Nanobody interface design against an Actinomycetes BON domain-containing protein

The site on this BON domain-containing protein from Actinomycetes poses a mixed chemical problem. A strand exposes backbone groups that need hydrogen-bond partners, a neighbouring helix sets acidic and nonpolar side chains close together, and a glycine-rich tail ends in a phenylalanine. A nanobody that covers these surfaces has to compensate for the water it displaces from their polar groups.

Target sequence: MPEATYQVRVSGVIPDELLAELHDLTVSVEPPETVLHGSLPDQSAVVGLISRIHGLGLRLIEVRRLPAPEGPGGF

Starting nanobody: QLQLVESGGGLVQAGGSMRLSCAASGFTANMEVGWHRQAPGKQRELVAKIRLVTTYYDDSVKGRFTISRDNTKNTVYLQMNSLKVEDTAVYYCAAKETGYHASIIYWGQGTQVTVSS

Numbering is sequential along each chain and follows no antibody scheme, and residues belong to the binder unless marked as the target's. All structures and binding effects here are model predictions, so experiments might show something different.

In the starting model, CDR3 runs alongside the target strand, with S103, I105 and the adjoining framework residue W107 pairing backbone to backbone with target L25, V27 and V29. E32, H36, K49, A94, K96 and I105 gather around target F75. Each step modifies the best design so far and is compared with it, and its changes carry forward only where stated.

Step 1. V53G alters a CDR2 residue with no steady target contact, and H101T replaces a CDR3 histidine that rests against target H23. The pair is predicted to be severely damaging, and the variant has no reliable bound arrangement. Glycine may loosen CDR2, but the effects of the two changes cannot be separated.

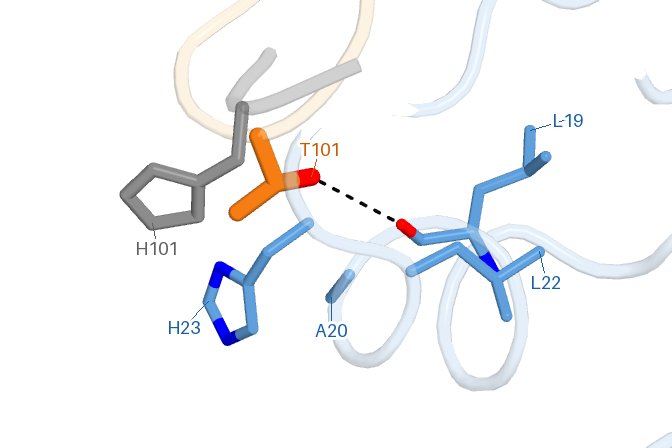
H101T is shown near target L19, A20, L22 and H23, with the old side chain gray, the new one orange and target residues blue. The close-ups each come from a single predicted structure, whose polar contacts are dashed; the text counts only contacts that most of the models share.

Step 2. G99R, H101T and I104L all fall in CDR3, where G99 has no regular partner, H101 touches target H23 and I104 touches target L19. The set is predicted to be tolerated, without a clear gain. R99 forms a salt bridge with target D16, T101 hydrogen-bonds to target H23 and the backbone of target L22, and L104 spans target L19 and V27. Y100 also reaches target A20, but A102 leaves target L22 and W107 leaves target S28, losses that may offset the additions.

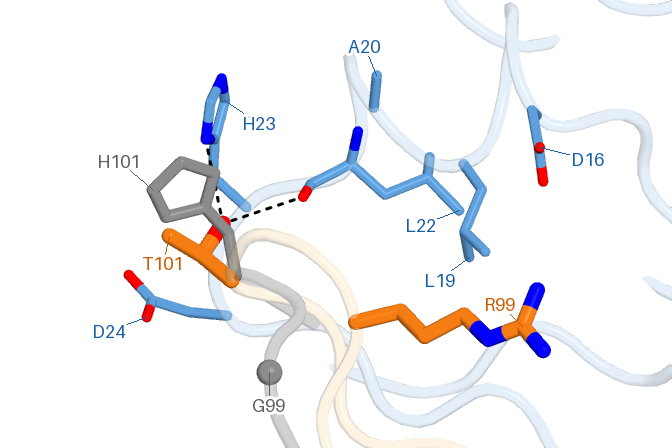
H101T and G99R are shown with target D16, L22, H23 and D24.

Step 3. E32I replaces a CDR1 glutamate lying against target F75, together with H101T and I104L at the contacts with target H23 and L19. The modelled interface deteriorates sharply, leaving no dependable pose. Both CDR3 changes are tolerated in step 2, so the difference involves adding I32 or lacking R99 in this sequence, but no contacts are available to explain it.

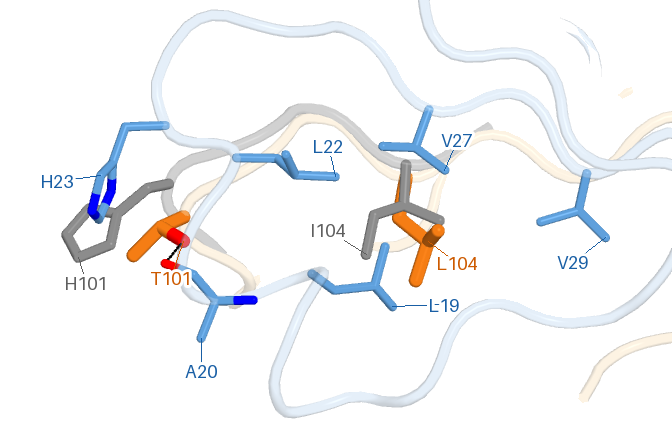
H101T and I104L appear beside target L19, L22, H23 and V27.

Step 4. K96V, A102F and S103W change CDR3 side chains that meet target F75, L22 and T26, respectively, and S103 also takes part in the strand pairing. The variant comes out far behind in the prediction and cannot be placed with confidence. Adjacent aromatic rings may crowd the paired strands, and valine may be too short to replace lysine beside target F75.

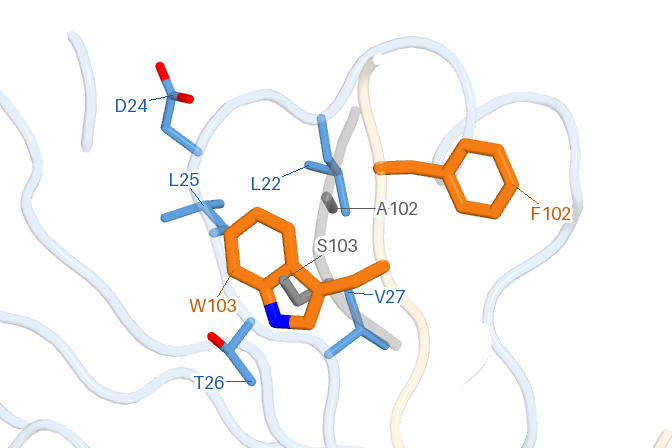
S103W and A102F are overlaid on the earlier design's pose, near target L22, L25, T26 and V27.

Step 5. A95V, K96N and Y106W act at both ends of CDR3. A95 only grazes target F75, K96 lies against it, and Y106 covers target V29. Together they are predicted to weaken binding greatly, and no trustworthy complex emerges. Asparagine lacks the long nonpolar stretch that lysine can lay against a ring, although the added bulk at 95 or 106 could also be responsible.

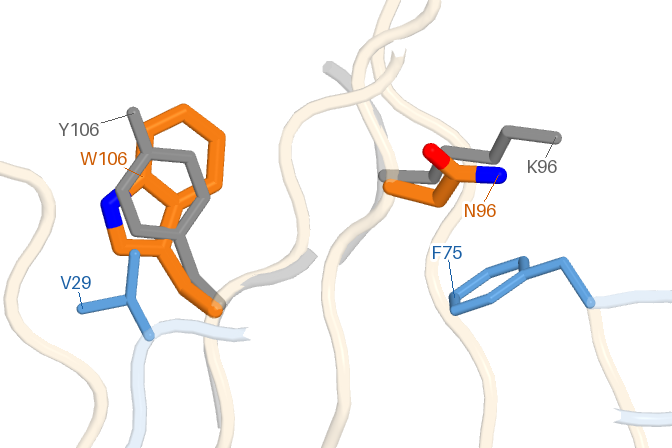
K96N and Y106W are overlaid on the earlier design's pose, with target V29 and F75.

Step 6. K49Y in CDR2 joins A94I and K96S in CDR3, and all three original residues touch target F75. This combination is predicted to be very harmful, with the binding geometry left uncertain. Enlarging two side chains while shortening a third plausibly distorts the space that holds the phenylalanine.

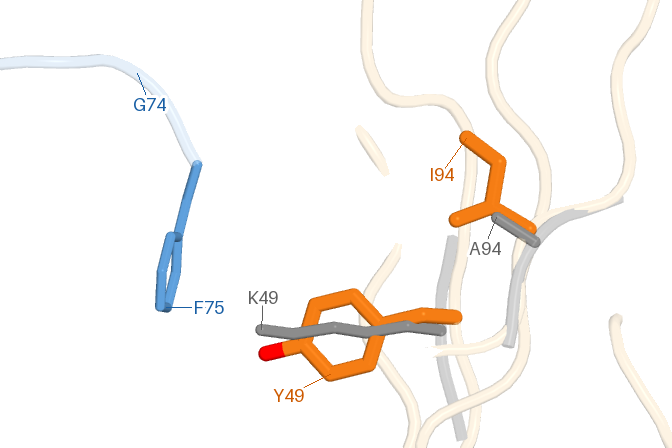
K49Y and A94I are shown with target G74 and F75.

Step 7. A102V, S103T and I104L alter consecutive CDR3 residues that touch target L22, T26 and L19, respectively. The modelled interface improves, and all three changes carry forward. V102 reaches target V27 as well as L22, T103 preserves the strand pairing, and L104 shifts from target L19 to V27. H101 gains backbone pairing with target D24, while Y100 loses target L19 and W107 loses target S28. Valine and threonine are beta-branched and favor extended backbones, so they may steady the pairing, though no single change is isolated.

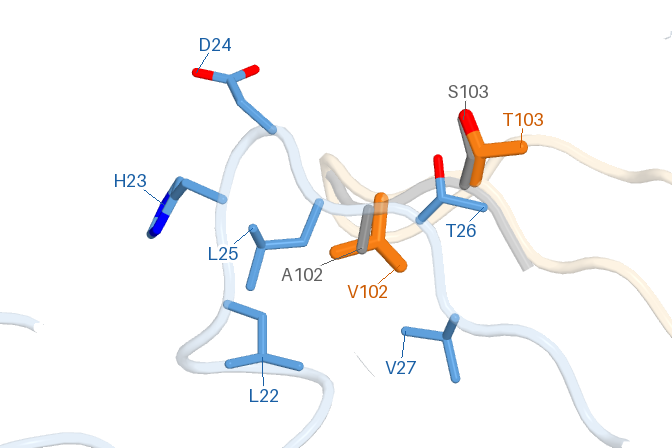
A102V and S103T appear alongside target L22 through V27.

Step 8. A29D and V33I in CDR1 accompany H101T. A29 has no lasting target contact, V33 brushes target F75, and H101 touches target H23 while pairing with the backbone of target D24. The variant comes out about level in the prediction and is not retained. Neither D29 nor I33 engages the target steadily, and T101 keeps the histidine's contacts, which probably explains the similar result.

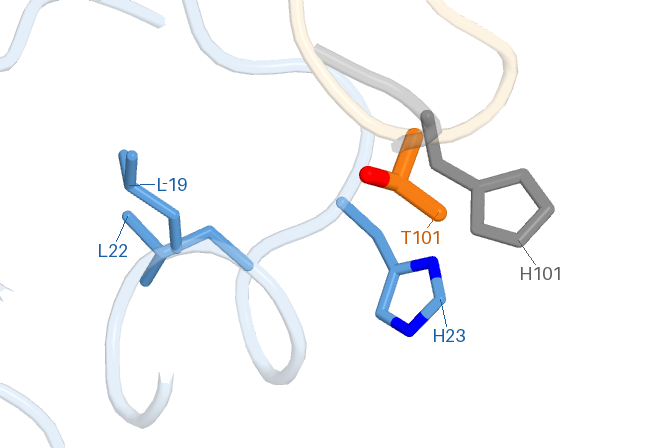
H101T is shown with target L19, L22 and H23.

Step 9. A95D and T103R introduce charges into CDR3. A95 makes marginal contact with target F75, whereas T103 pairs with target L25 and V27 and leans on target T26. The changes are predicted to be highly damaging, and the model settles on no reliable pose. Aspartate may place a charge in a sheltered part of the fold, while arginine gives up threonine's compact shape at the strand.

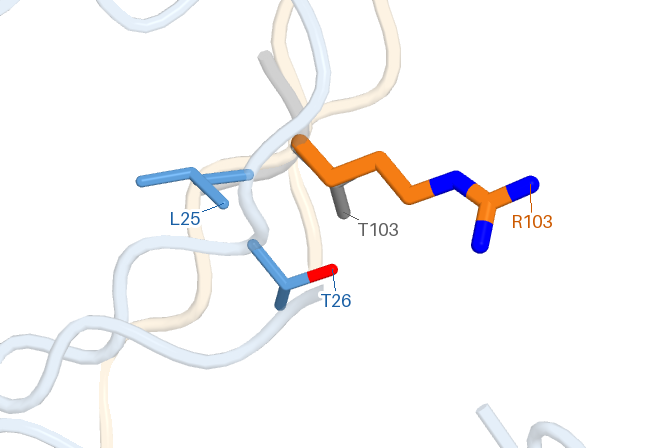
T103R appears next to target L25 and T26.

Step 10. E32Y and A94L enlarge two residues that both touch target F75. The pair is predicted to weaken binding. Neither new side chain holds a steady target contact, and V102 loses target V27, although I105 now touches target S28 and W107 hydrogen-bonds to it. The extra bulk may displace the phenylalanine from its position between these residues.

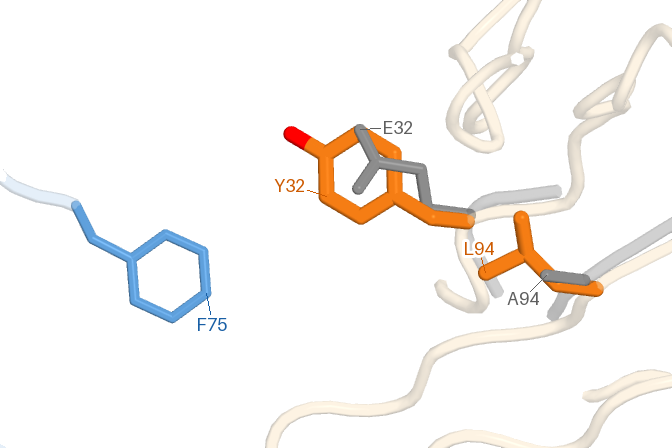
A94L and E32Y are shown with target F75.

Step 11. V33Q and G34Y replace CDR1 residues at the fringe of target F75, and H101Q replaces the residue that meets target H23 and D24. The modelled interface deteriorates badly, to the point that new contacts cannot be assigned. A tyrosine may not fit where glycine sits, or a polar residue at 33 may disturb the nanobody's own packing.

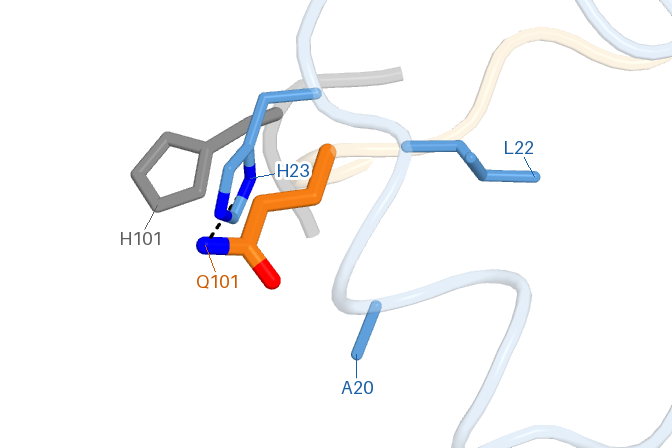
H101Q is shown near target A20, L22 and H23.

Step 12. G99R and H101T return, now on the design carrying V102, T103 and L104. G99 has no steady partner, and H101 contacts target H23 and D24. The pair is predicted to be advantageous and joins the best design so far. R99 forms a salt bridge with target D16, and T101 hydrogen-bonds to the backbone of target L22 and D24. Y100 now touches and hydrogen-bonds to target D16, while Q1 meets target V29. Because the same pair brings no net gain in step 2, these polar contacts may pay off only with V102 and T103 supporting the adjacent strand.

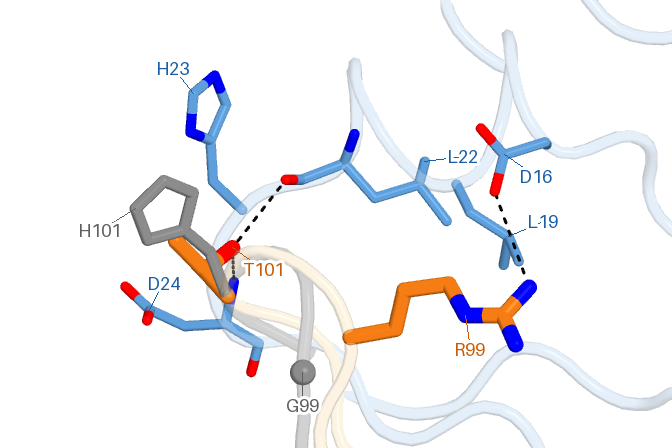
H101T and G99R appear with target D16, L19, L22, H23 and D24.

Step 13. T103S, L104F and Y106V modify the paired segment of CDR3. T103 lies against target T26, L104 by now touches target L19 and V27, and Y106 rests on target V29. The result falls far behind in the prediction, with no credible docking geometry. Serine supports the pairing in the starting design, so crowding by F104 or lost coverage at 106 seems the likelier cause.

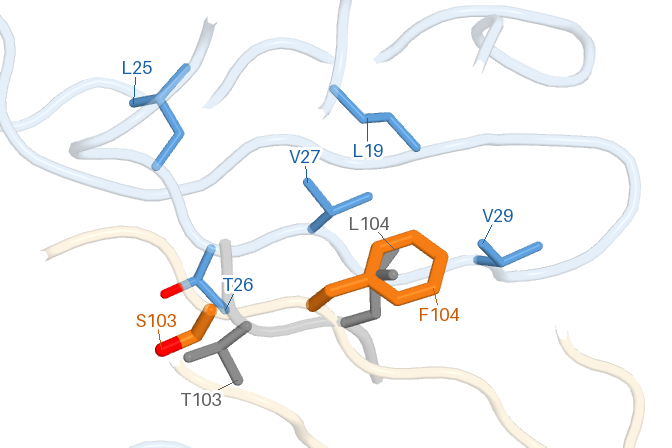
T103S and L104F are shown with target L19, L25, T26, V27 and V29.

Step 14. E32I, R51H and E97T change one charged residue in each CDR, none of which has a steady target contact at this stage. The set is predicted to strengthen binding and is kept. I32 settles against target F75, while H51 and T97 stay out of regular contact. Framework L46 also meets target F75, K49 and K96 hydrogen-bond to the backbone of target G74 and F75, respectively, and Q1 leaves target V29. A less acidic, more nonpolar surface probably suits the target's tail. However, E32I is also part of the damaging set in step 3, so any benefit from it appears to depend on the surrounding sequence.

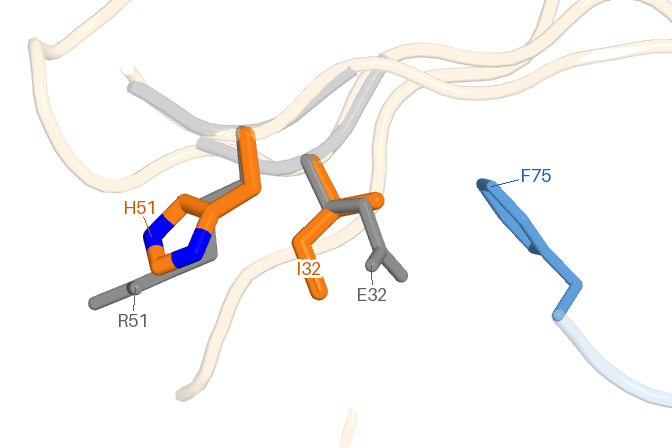
E32I and R51H are shown with target F75, with the old binder overlaid on the new pose.

Step 15. I32L reshapes a side chain touching target F75, and T101I replaces the threonine that hydrogen-bonds to the backbone of target L22 and D24. The changes are predicted to be harmful. L32 still touches target F75, but I101 only rests against target H23, and L104 loses target L19. Isoleucine has no hydroxyl group, so the lost hydrogen bonding is a plausible cause, though L32 may contribute.

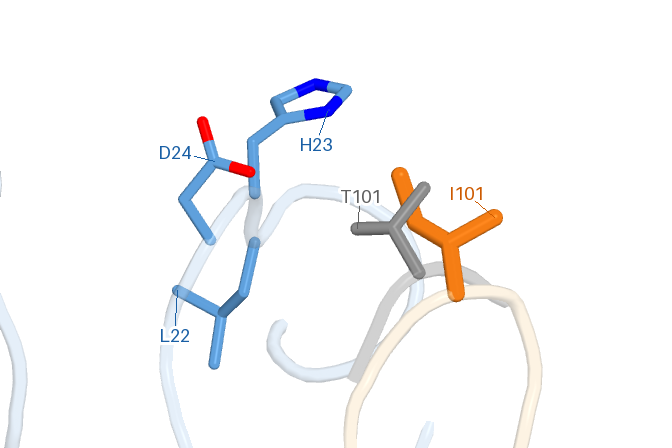
T101I appears beside target L22, H23 and D24.

Step 16. Y100T and Y106M replace two CDR3 tyrosines. Y100 hydrogen-bonds to target D16 and lies across target D16, L19 and A20, while Y106 covers target V29. Predicted binding weakens greatly, and the placement of the nanobody becomes uncertain. Threonine is probably too short to span the helix surface, and flexible methionine may be a poor substitute for a flat ring.

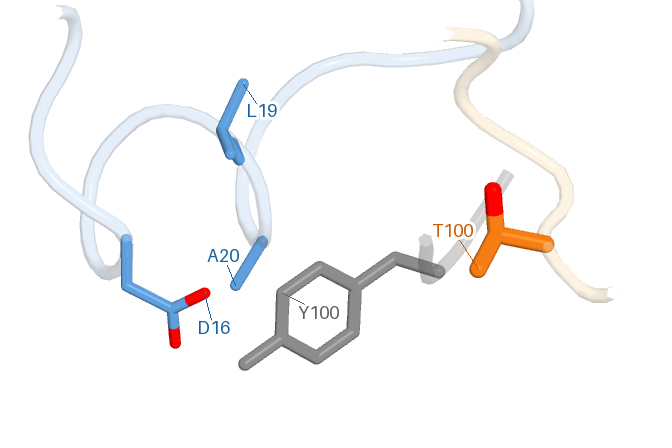
Y100T is overlaid on the earlier design's pose, near target D16, L19 and A20.

Step 17. K49R changes the lysine that touches target F75 and hydrogen-bonds to the backbone of target G74, while Y100V and Y106T replace the tyrosines on the target helix and target V29. The combination is predicted to be strongly damaging and yields no convincing complex. Removal of both rings, shared with step 16, is the simplest explanation, but an effect of the bulkier arginine cannot be excluded.

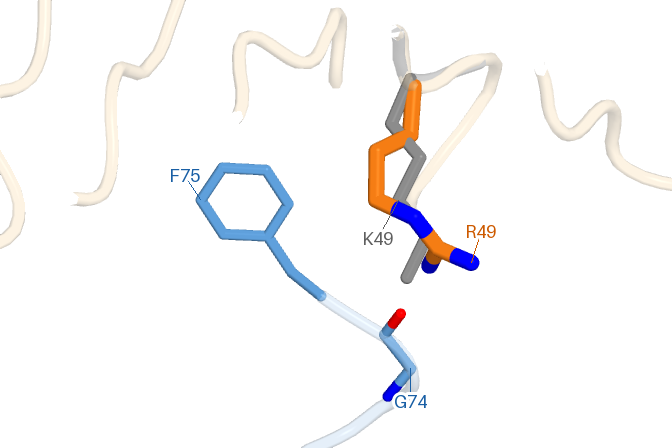
K49R is overlaid on the earlier design's pose, with target G74 and F75.

The best design overall comes from step 14 and is far ahead of the starting nanobody in the prediction, with a confidently modelled interface. It carries E32I, R51H, E97T, G99R, H101T, A102V, S103T and I104L.

Final nanobody: QLQLVESGGGLVQAGGSMRLSCAASGFTANMIVGWHRQAPGKQRELVAKIHLVTTYYDDSVKGRFTISRDNTKNTVYLQMNSLKVEDTAVYYCAAKTTRYTVTLIYWGQGTQVTVSS

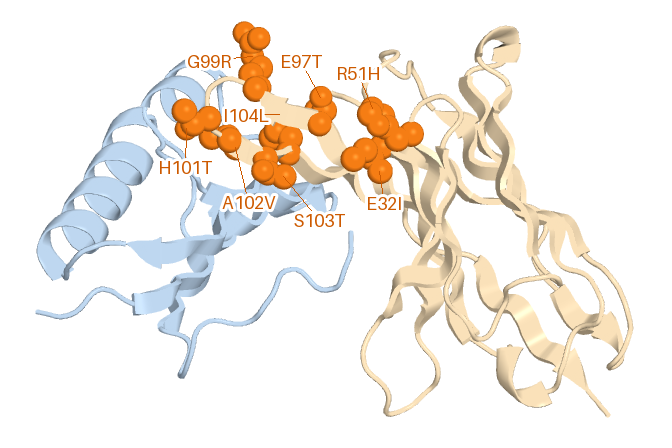
The whole final complex is shown with the target pale blue, the binder pale orange and the side chains that differ from the start as orange spheres.

For this target, the predictions favor a CDR3 that extends the exposed strand, with T103, I105 and framework W107 pairing with the backbone of target L25, V27 and V29. Medium-sized aliphatic residues at 102 and 104 cover target L19, L22 and V27, and a tyrosine at 106 covers target V29. With that segment in place, the favored partners for the helix and adjoining loop are an arginine at 99 facing target D16, a tyrosine at 100, and a small hydroxyl-bearing residue at 101. Around target F75, the models favor a close-fitting enclosure of I32, H36, L46, a small A94 and I105, with lysines at 49 and 96 that both flank the ring and hydrogen-bond to the tail's backbone.

Because every step combines changes, the cautions apply to combinations. The predictions disfavor sets that add bulk at 34, 94 or 95, put large side chains at 102 to 104, shorten K96, make 101 purely nonpolar, or remove the tyrosines at 100 and 106 together.